# Side chains at a minibinder's interface with a DUF1311 protein

The target is a DUF1311 domain-containing protein from Alphaproteobacteria, or possibly one domain of it. Its site is a helical surface that mixes charged, polar and hydrophobic side chains.

Target sequence: MVECLKARTAQWDQRMTTAYQQALKDAVPLQGEQLRAAQRSWIQYRDANCLYYGLGEGTIARLDAGECMRSMTEARARELEGLGRQ

Starting binder, 90 residues: DALQEILAEIEALEAEMAASGDSSYDSLDDVAAILESAVTMQIHFGMPISEAKLDFIESELESVKSSLSSPSRSIFRRLRRLLRRLRRLL

Predicted structure:
Amino acid sequence: MVECLKARTAQWDQRMTTAYQQALKDAVPLQGEQLRAAQRSWIQYRDANCLYYGLGEGTIARLDAGECMRSMTEARARELEGLGRQ
Amino acid sequence: DALQEILAEIEALEAEMAASGDSSYDSLDDVAAILESAVTMQIHFGMPISEAKLDFIESELESVKSSLSSPSRSIFRRLRRLLRRLRRLL
């Protein structure tokens, strides 16, 4: 269960990073600077948010932190992919 | 042990930037914070630091290189060395 969540998070992490780099490539310079700042802030927020869950008691805390990482990373990857403006 | 040493070095770099009070470190401080968080999560939760995460951190570090002042180049090089050390451990 936890190992599955870690593997899925890594897949979403790769997908997020790919979408981020594409969005940077497509952006005008000032927009690219803001995207970099936004992504740095978002990663820090995700990590802090999911650490909160991991500091809980018992083995459930690791599952909660893992699902937090997976779900937030998926959501951000999809958001960044949307910047391509189908 | 090796991850704890890397974490301590990241914290030391963050303290140096904070003590300077120089806002020219803001981007470099952000990158250090992201690296610290990744290492902290691996130490406390066994959350692996993905290759994509390391690639992201390296890309962000390189993106700030051209705007660095002379004092911040030392911190940049130390962070880059820490990132390379971390990649070898993983």
């Amino acid at each position: 269960m936890v190992e599955c969540l870690k593997a899925r998070t890594a897949q979403w992490d790769q997908r997020m990073t790919t979408a981020y780099q594409q969005a940077l490539k497509d952006a005008v310079p000032l927009q690219g600077e803001q995207l970099r700042a936004a992504q740095r802030s978002w990663i820090q927020y995700r990590d802090a948010n999911c650490l909160y869950y991991g500091l809980g008691e018992g083995t459930i805390a690791r599952l909660d932190a893992g699902e937090c990482m997976r779900s937030m990373t998926e959501a951000r990857a999809r958001e960044l992919e949307g910047l391509g403006r189908q | 042990d090796a991850l704890q040493e890397i974490l301590a070095e990241i914290e030391a770099l963050e303290a140096e930037m904070a003590a300077s009070g120089d806002s020219s470190y803001d981007s470099l401080d952000d990158v250090a914070a992201i690296l610290e968080s990744a290492v902290t999560m691996q130490i406390h939760f066994g959350m692996p630091i993905s290759e994509a995460k390391l690639d992201f951190i390296e890309s962000e570090l390189e993106s700030v290189k051209s705007s660095l002042s002379s004092p911040s180049r030392s911190i940049f090089r130390r962070l880059r060395r820490l990132l390379r050390r971390l990649r070898r451990l993983l």

The binder meets the site with helix 2, helix 3 and the loop between them. All structures and effects below come from computation and remain untested by experiment. Each variant is made from and compared with the reference, the best design so far, beginning with the starting binder.

## Variant 1

What does F45A/A52G/K53R do to the starting binder?

Predicted affinity increases, and this becomes the reference. In helix 2, A45 only grazes target L51 and G54, where phenylalanine rested. In helix 3, G52 trades contact with target D13 and Q14 for a backbone hydrogen bond to T17, while R53 keeps lysine's salt bridge to target D47. Binder M41 also reaches target L51, and binder S59 bonds to target Q21, so the helices may settle differently.

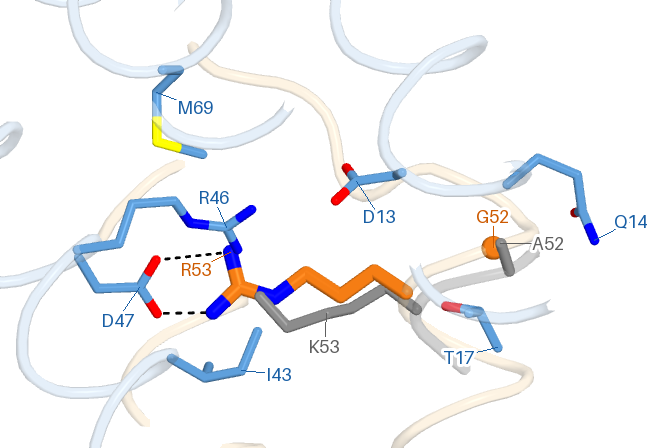
K53R and A52G near target D13, T17 and D47, with old side chains gray, new ones orange and target residues blue. In every panel, a dashed line is a polar contact in that particular model; the text goes by what most predictions agree on, which may be fewer bonds.

## Variant 2

How does helix 3 respond to G52Q/D55N/F56N/E60K?

Computed binding goes down sharply, with no reliable placement of the binder. In the reference, F56 lies against target Y20, Q39 and I43, and E60 forms salt bridges with target R36 and R40. Asparagine offers less hydrophobic surface, and lysine would face positive charges, probably mattering more than the changes at the lightly engaged positions 52 and 55.

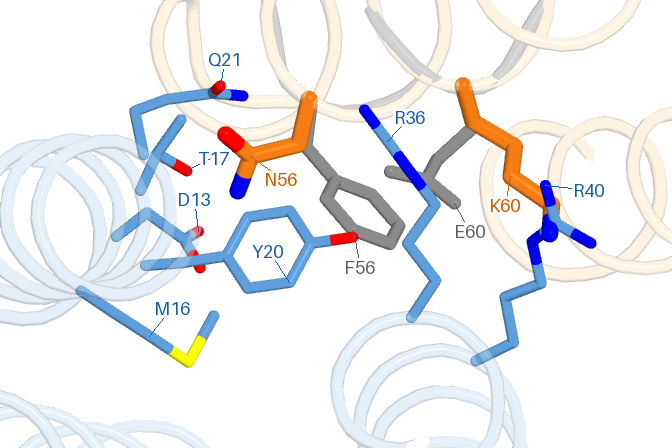
F56N and E60K, laid onto the reference pose, near target Y20, R36 and R40.

## Variant 3

What about P48A/F56M/E60D?

The set is computed to be strongly unfavorable, and the complex is uncertain. Aspartate keeps the charge of E60 but may be too short to reach the target arginines and hydrogen-bond to Y20. Methionine lacks the flat ring of F56, and the loop loses the proline that touched target K6.

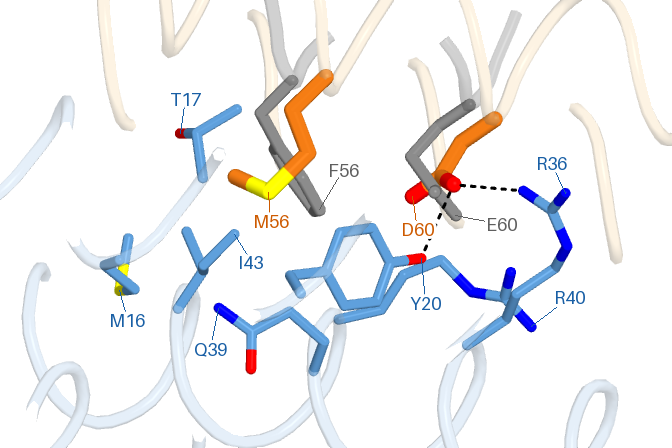
F56M and E60D near target Y20, R36, R40 and I43.

## Variant 4

Where does R53K/F56I/E60K lead?

Predicted affinity decreases steeply, leaving no trustworthy pose. Lysine at 53 already paired with target D47 in the starting binder, so suspicion falls on the lost ring at 56 and the reversed charge at 60.

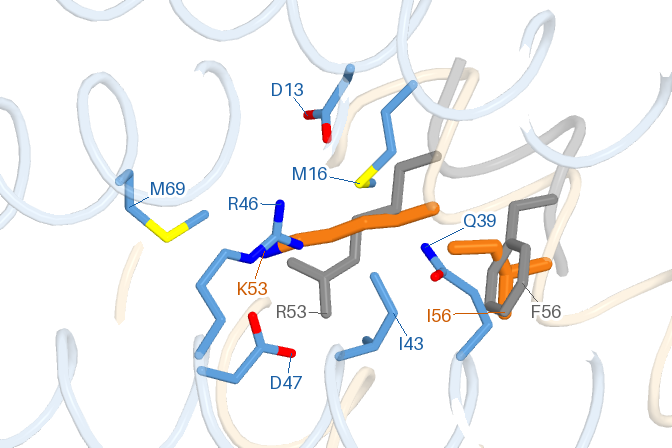
R53K and F56I, overlaid on the reference pose, near target I43, R46 and D47.

## Variant 5

What follows from S37N/R53Q/D55L?

It is predicted to diminish binding greatly, and no dependable pose emerges. Target D47 had a hydrogen bond from binder S37 and a salt bridge from binder R53. Neutral glutamine cannot form that bridge, and asparagine may fit poorly in serine's place. Binder D55 only brushed target Q14 and T17.

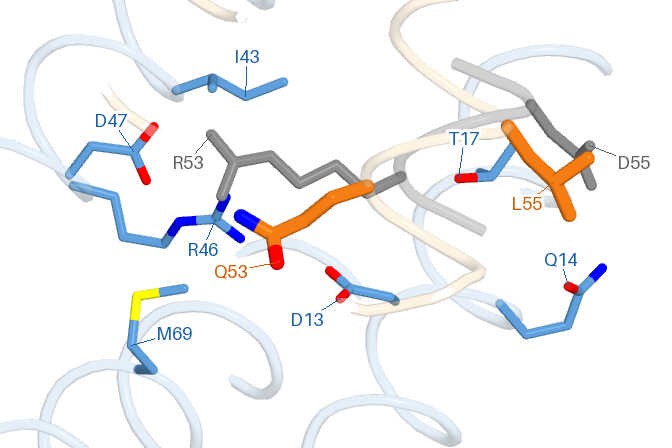
R53Q and D55L near target Q14, T17 and D47.

## Variant 6

How does D29H/M41L in helix 2 compare?

Computed binding goes up, making this the reference. Position 29 has no steady target contact before or after. L41 keeps methionine's contacts with target D47, L51 and M69 but loses C50. The less flexible leucine may suit this largely hydrophobic patch, though the contacts show no clear gain.

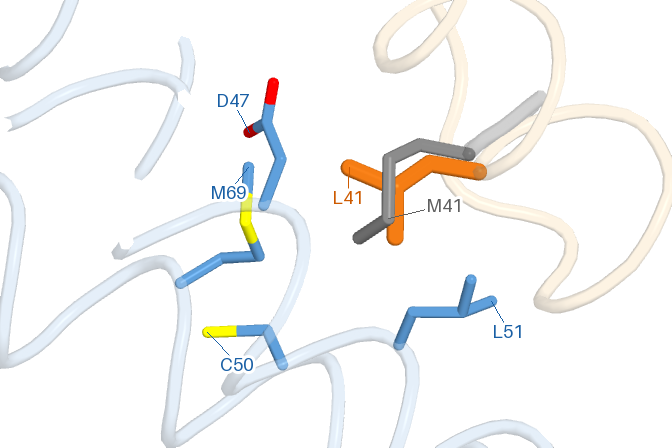
M41L among target D47, C50, L51 and M69.

## Variant 7

What happens with I34D/H44T?

Predicted affinity drops a long way, and the binder's position becomes uncertain. I34 lay against target R40, I43 and Q44, whereas H44 only skimmed target L51, G54 and L55. Even with an arginine nearby, aspartate probably cannot replace hydrophobic cover over I43.

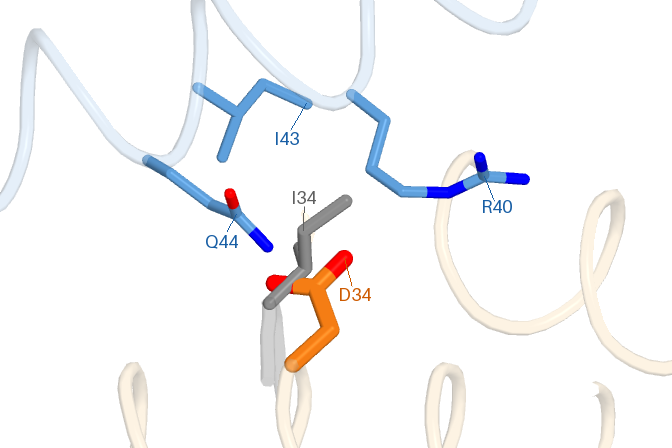
I34D beside target R40, I43 and Q44.

## Variant 8

What is the effect of S27G/F56L/E60N?

It is computed to be highly unfavorable, with no convincing pose. Glycine removes the hydroxyl of S27, which hydrogen-bonded to target R40, and asparagine removes the charge that paired with target R36 and R40. Leucine may also fill the space between target Y20 and I43 less well than a ring.

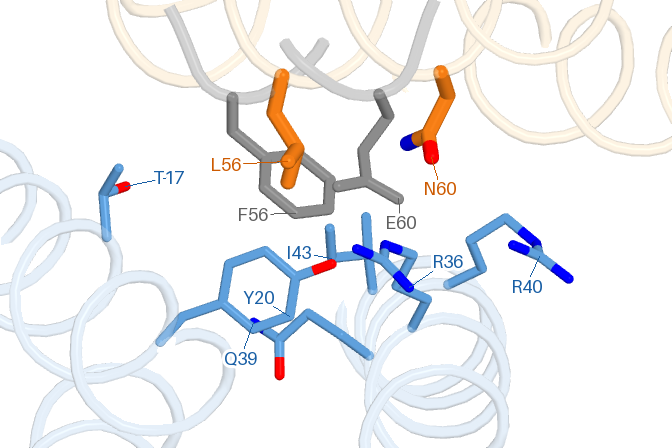
F56L and E60N near target Y20, R36, R40 and I43.

## Variant 9

How does A38Q/H44I/F56L fare?

Computed binding falls heavily, and the placement is unreliable. A38 and H44 had only glancing contacts, with target D47 and around target L51 respectively. Since E60 is intact, this strengthens the case for F56, although glutamine could also crowd position 38.

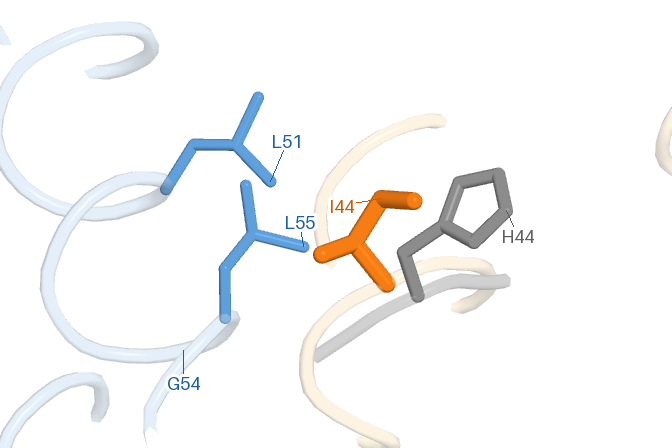
H44I near target L51, G54 and L55.

## Variant 10

What does S27D/V31I/M47I bring?

It is predicted to boost binding and becomes the reference. D27 turns a hydrogen bond with target R40 into a salt bridge, while binder S63 loses its bond to that arginine. I31, like valine, just grazes R40. In the loop, I47 keeps target M69 and exchanges G66 for A65. The new charge pair is a plausible, but not isolated, cause.

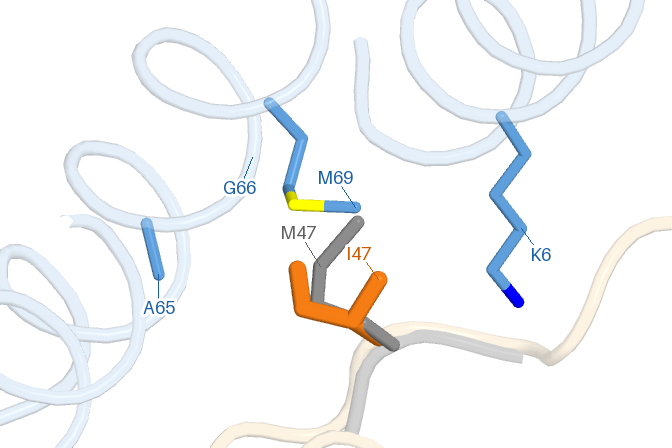
M47I near target A65, G66 and M69.

## Variant 11

How does helix 2 take T40P/A45E?

Predicted affinity decreases markedly. P40 nearly loses threonine's contact with target L51, and proline, lacking a backbone NH, tends to disrupt helices. E45 presses against target G54 but forms no salt bridge with nearby R62, so its charge may go uncompensated.

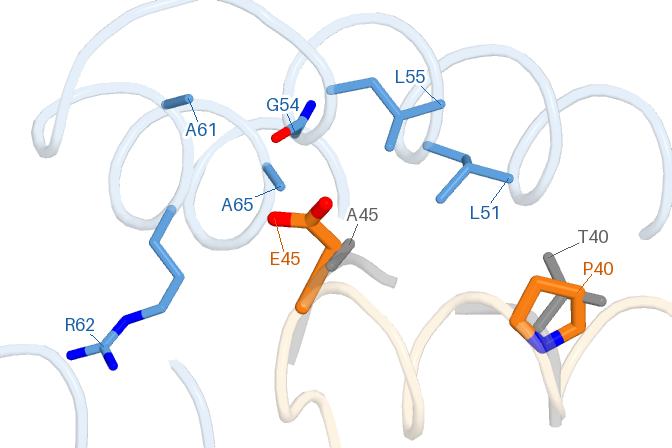
A45E and T40P near target L51, G54 and R62.

## Variant 12

What results from D30E/S37D/F56I?

The combination is computed to be very unfavorable and yields no credible pose. E30 retains the charge beside target R40. However, D37 puts an acid where serine bonded to target D47, inviting repulsion, and I56 removes the ring that met target Y20 and I43.

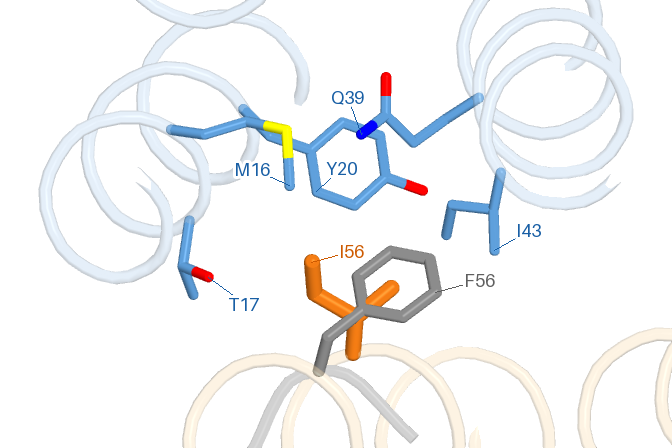
F56I near target Y20, Q39 and I43.

## Variant 13

What changes with A2S/L3A/S50T/G52S?

Predicted affinity increases, so this is the new reference. Positions 2 and 3 make no steady target contact. T50 preserves serine's contact with target A10 and its hydrogen bond to D13. S52 rests on target Q14, which by now glycine only brushed, and binder R53 gains a backbone hydrogen bond to target D13. The start of helix 3 may therefore sit more snugly.

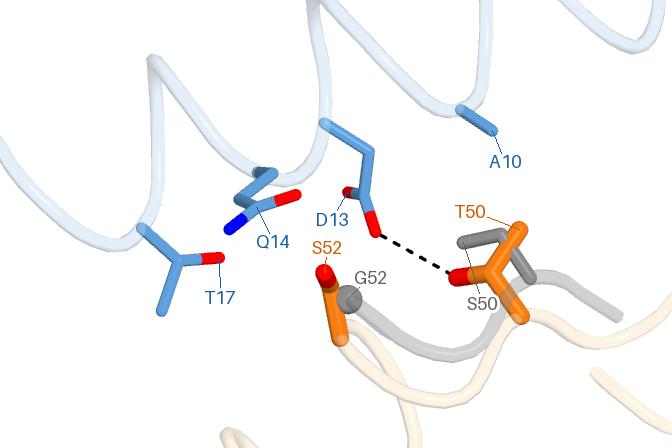
S50T and G52S near target A10, D13, Q14 and T17.

## Variant 14

Where does A33L/A45L/E60M leave the design?

Computed binding goes far down, without a well-defined pose. Methionine cannot reproduce the salt bridges of E60 to target R36 and R40, a likely cost even with F56 intact. The leucines add bulk where alanines lightly touched target Q44 and the area around G54, though the starting binder accommodated phenylalanine at 45.

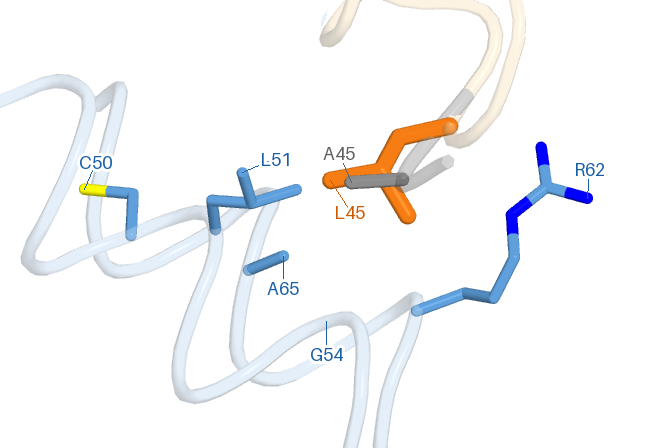
A45L near target G54, R62 and A65.

## Variant 15

What do the rings of T40F/L41Y/S52H do?

They are predicted to diminish binding substantially. F40 and H52 keep their predecessors' contacts with target L51 and Q14, and Y41 adds hydrogen bonds to the backbone of target D47 and L51. Elsewhere, binder G46 gains a bond to target K6, but the binder's I34, I47 and R53 lose contacts with target Q44, A65 and D13, respectively. The bulk may shift the binder, outweighing the new bonds.

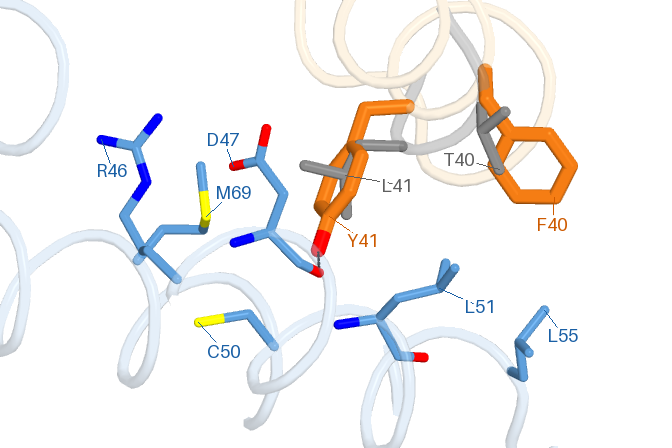
L41Y and T40F near target D47, L51 and M69.

## Variant 16

What comes of S37T/L41G/A45G/F56L?

Predicted affinity decreases severely, and the pose is unresolved. G41 strips away the side chain that covered target L51 and M69, and both glycines may loosen helix 2. Threonine adds a branch beside target D47, while position 56 again loses its ring.

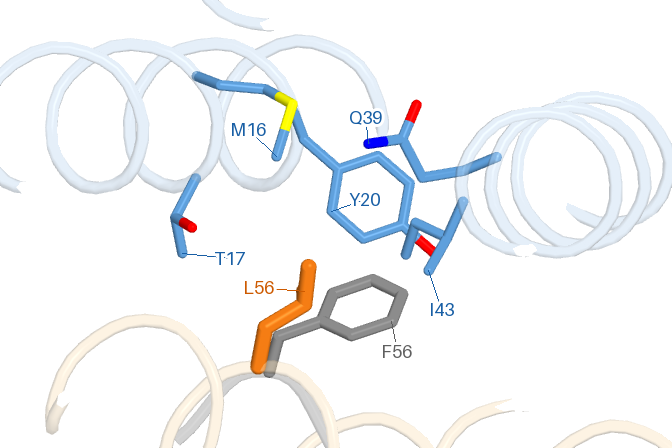
F56L near target Y20, Q39 and I43.

## Variant 17

What difference does I31V/I47M/S52A make?

Computed binding is essentially unchanged, and the reference stays. V31 loosens the contact isoleucine now makes with target R40, and binder R53 loses its backbone bond to target D13. Meanwhile, M47 adds target G66 and A52 adds target D13. These shifts may cancel, or each may matter little.

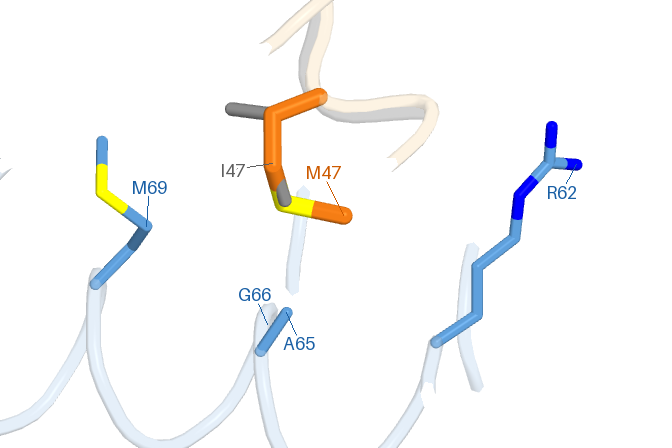
I47M near target A65, G66 and M69.

## Variant 18

How does L41V/R53A/F56M perform?

It is computed to be deeply unfavorable. V41 touches target D47 but no longer L51 or M69, and binder T40 also loses L51. A53 gives up the salt bridge to target D47 and the backbone bond to D13. M56 keeps target Y20 and I43 but loses Q39. Together, the smaller side chains appear to thin the interface along both helices.

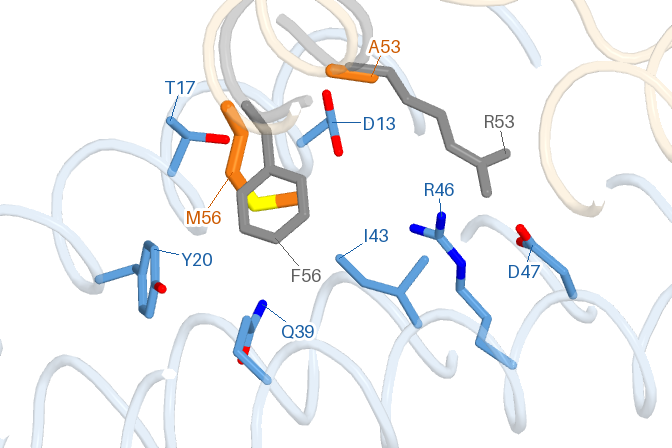
F56M and R53A near target Y20, Q39, I43 and D47.

## The final design

Variant 13 is the best overall, with a confidently modelled interface and predicted binding far above the start. It carries the replacements of variants 1, 6, 10 and 13, and its final model again shows binder S63 bonding to target R40.

Final sequence: DSAQEILAEIEALEAEMAASGDSSYDDLHDIAAILESAVTLQIHAGIPITESRLDFIESELESVKSSLSSPSRSIFRRLRRLLRRLRRLL

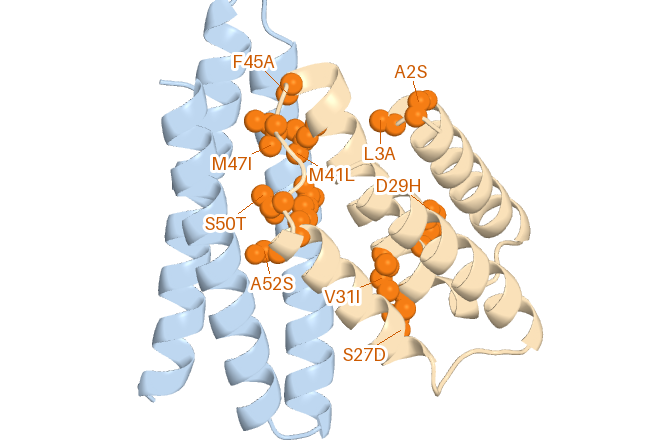
The final complex, with the target pale blue, the binder pale orange and side chains that differ from the start as orange spheres.

## What the target wants

Replacements always came in groups, so these preferences are inferred. The predictions favor phenylalanine at binder position 56, against target Y20, Q39 and I43, and glutamate at 60, reaching target Y20, R36 and R40. Every variant altering either fares far worse. An aspartate at 27 supplies another partner for target R40.

Around target D47, they favor a small serine at binder position 37 and a positive side chain at 53, despite the nearby target R46. Hydrophobic contact comes from isoleucine at 34, over target I43, and a medium-sized leucine at 41, over target L51 and M69. A hydroxyl at 50 serves target D13, small residues suit 45 and 52, and 31 and 47 appear to tolerate similar hydrophobic side chains.

The predictions argue against acids at binder positions 34 and 37, a shortened, neutral or positive residue at 60, proline or glycine in the contacting stretch of helix 2, and rings crowded together at 40 and 41.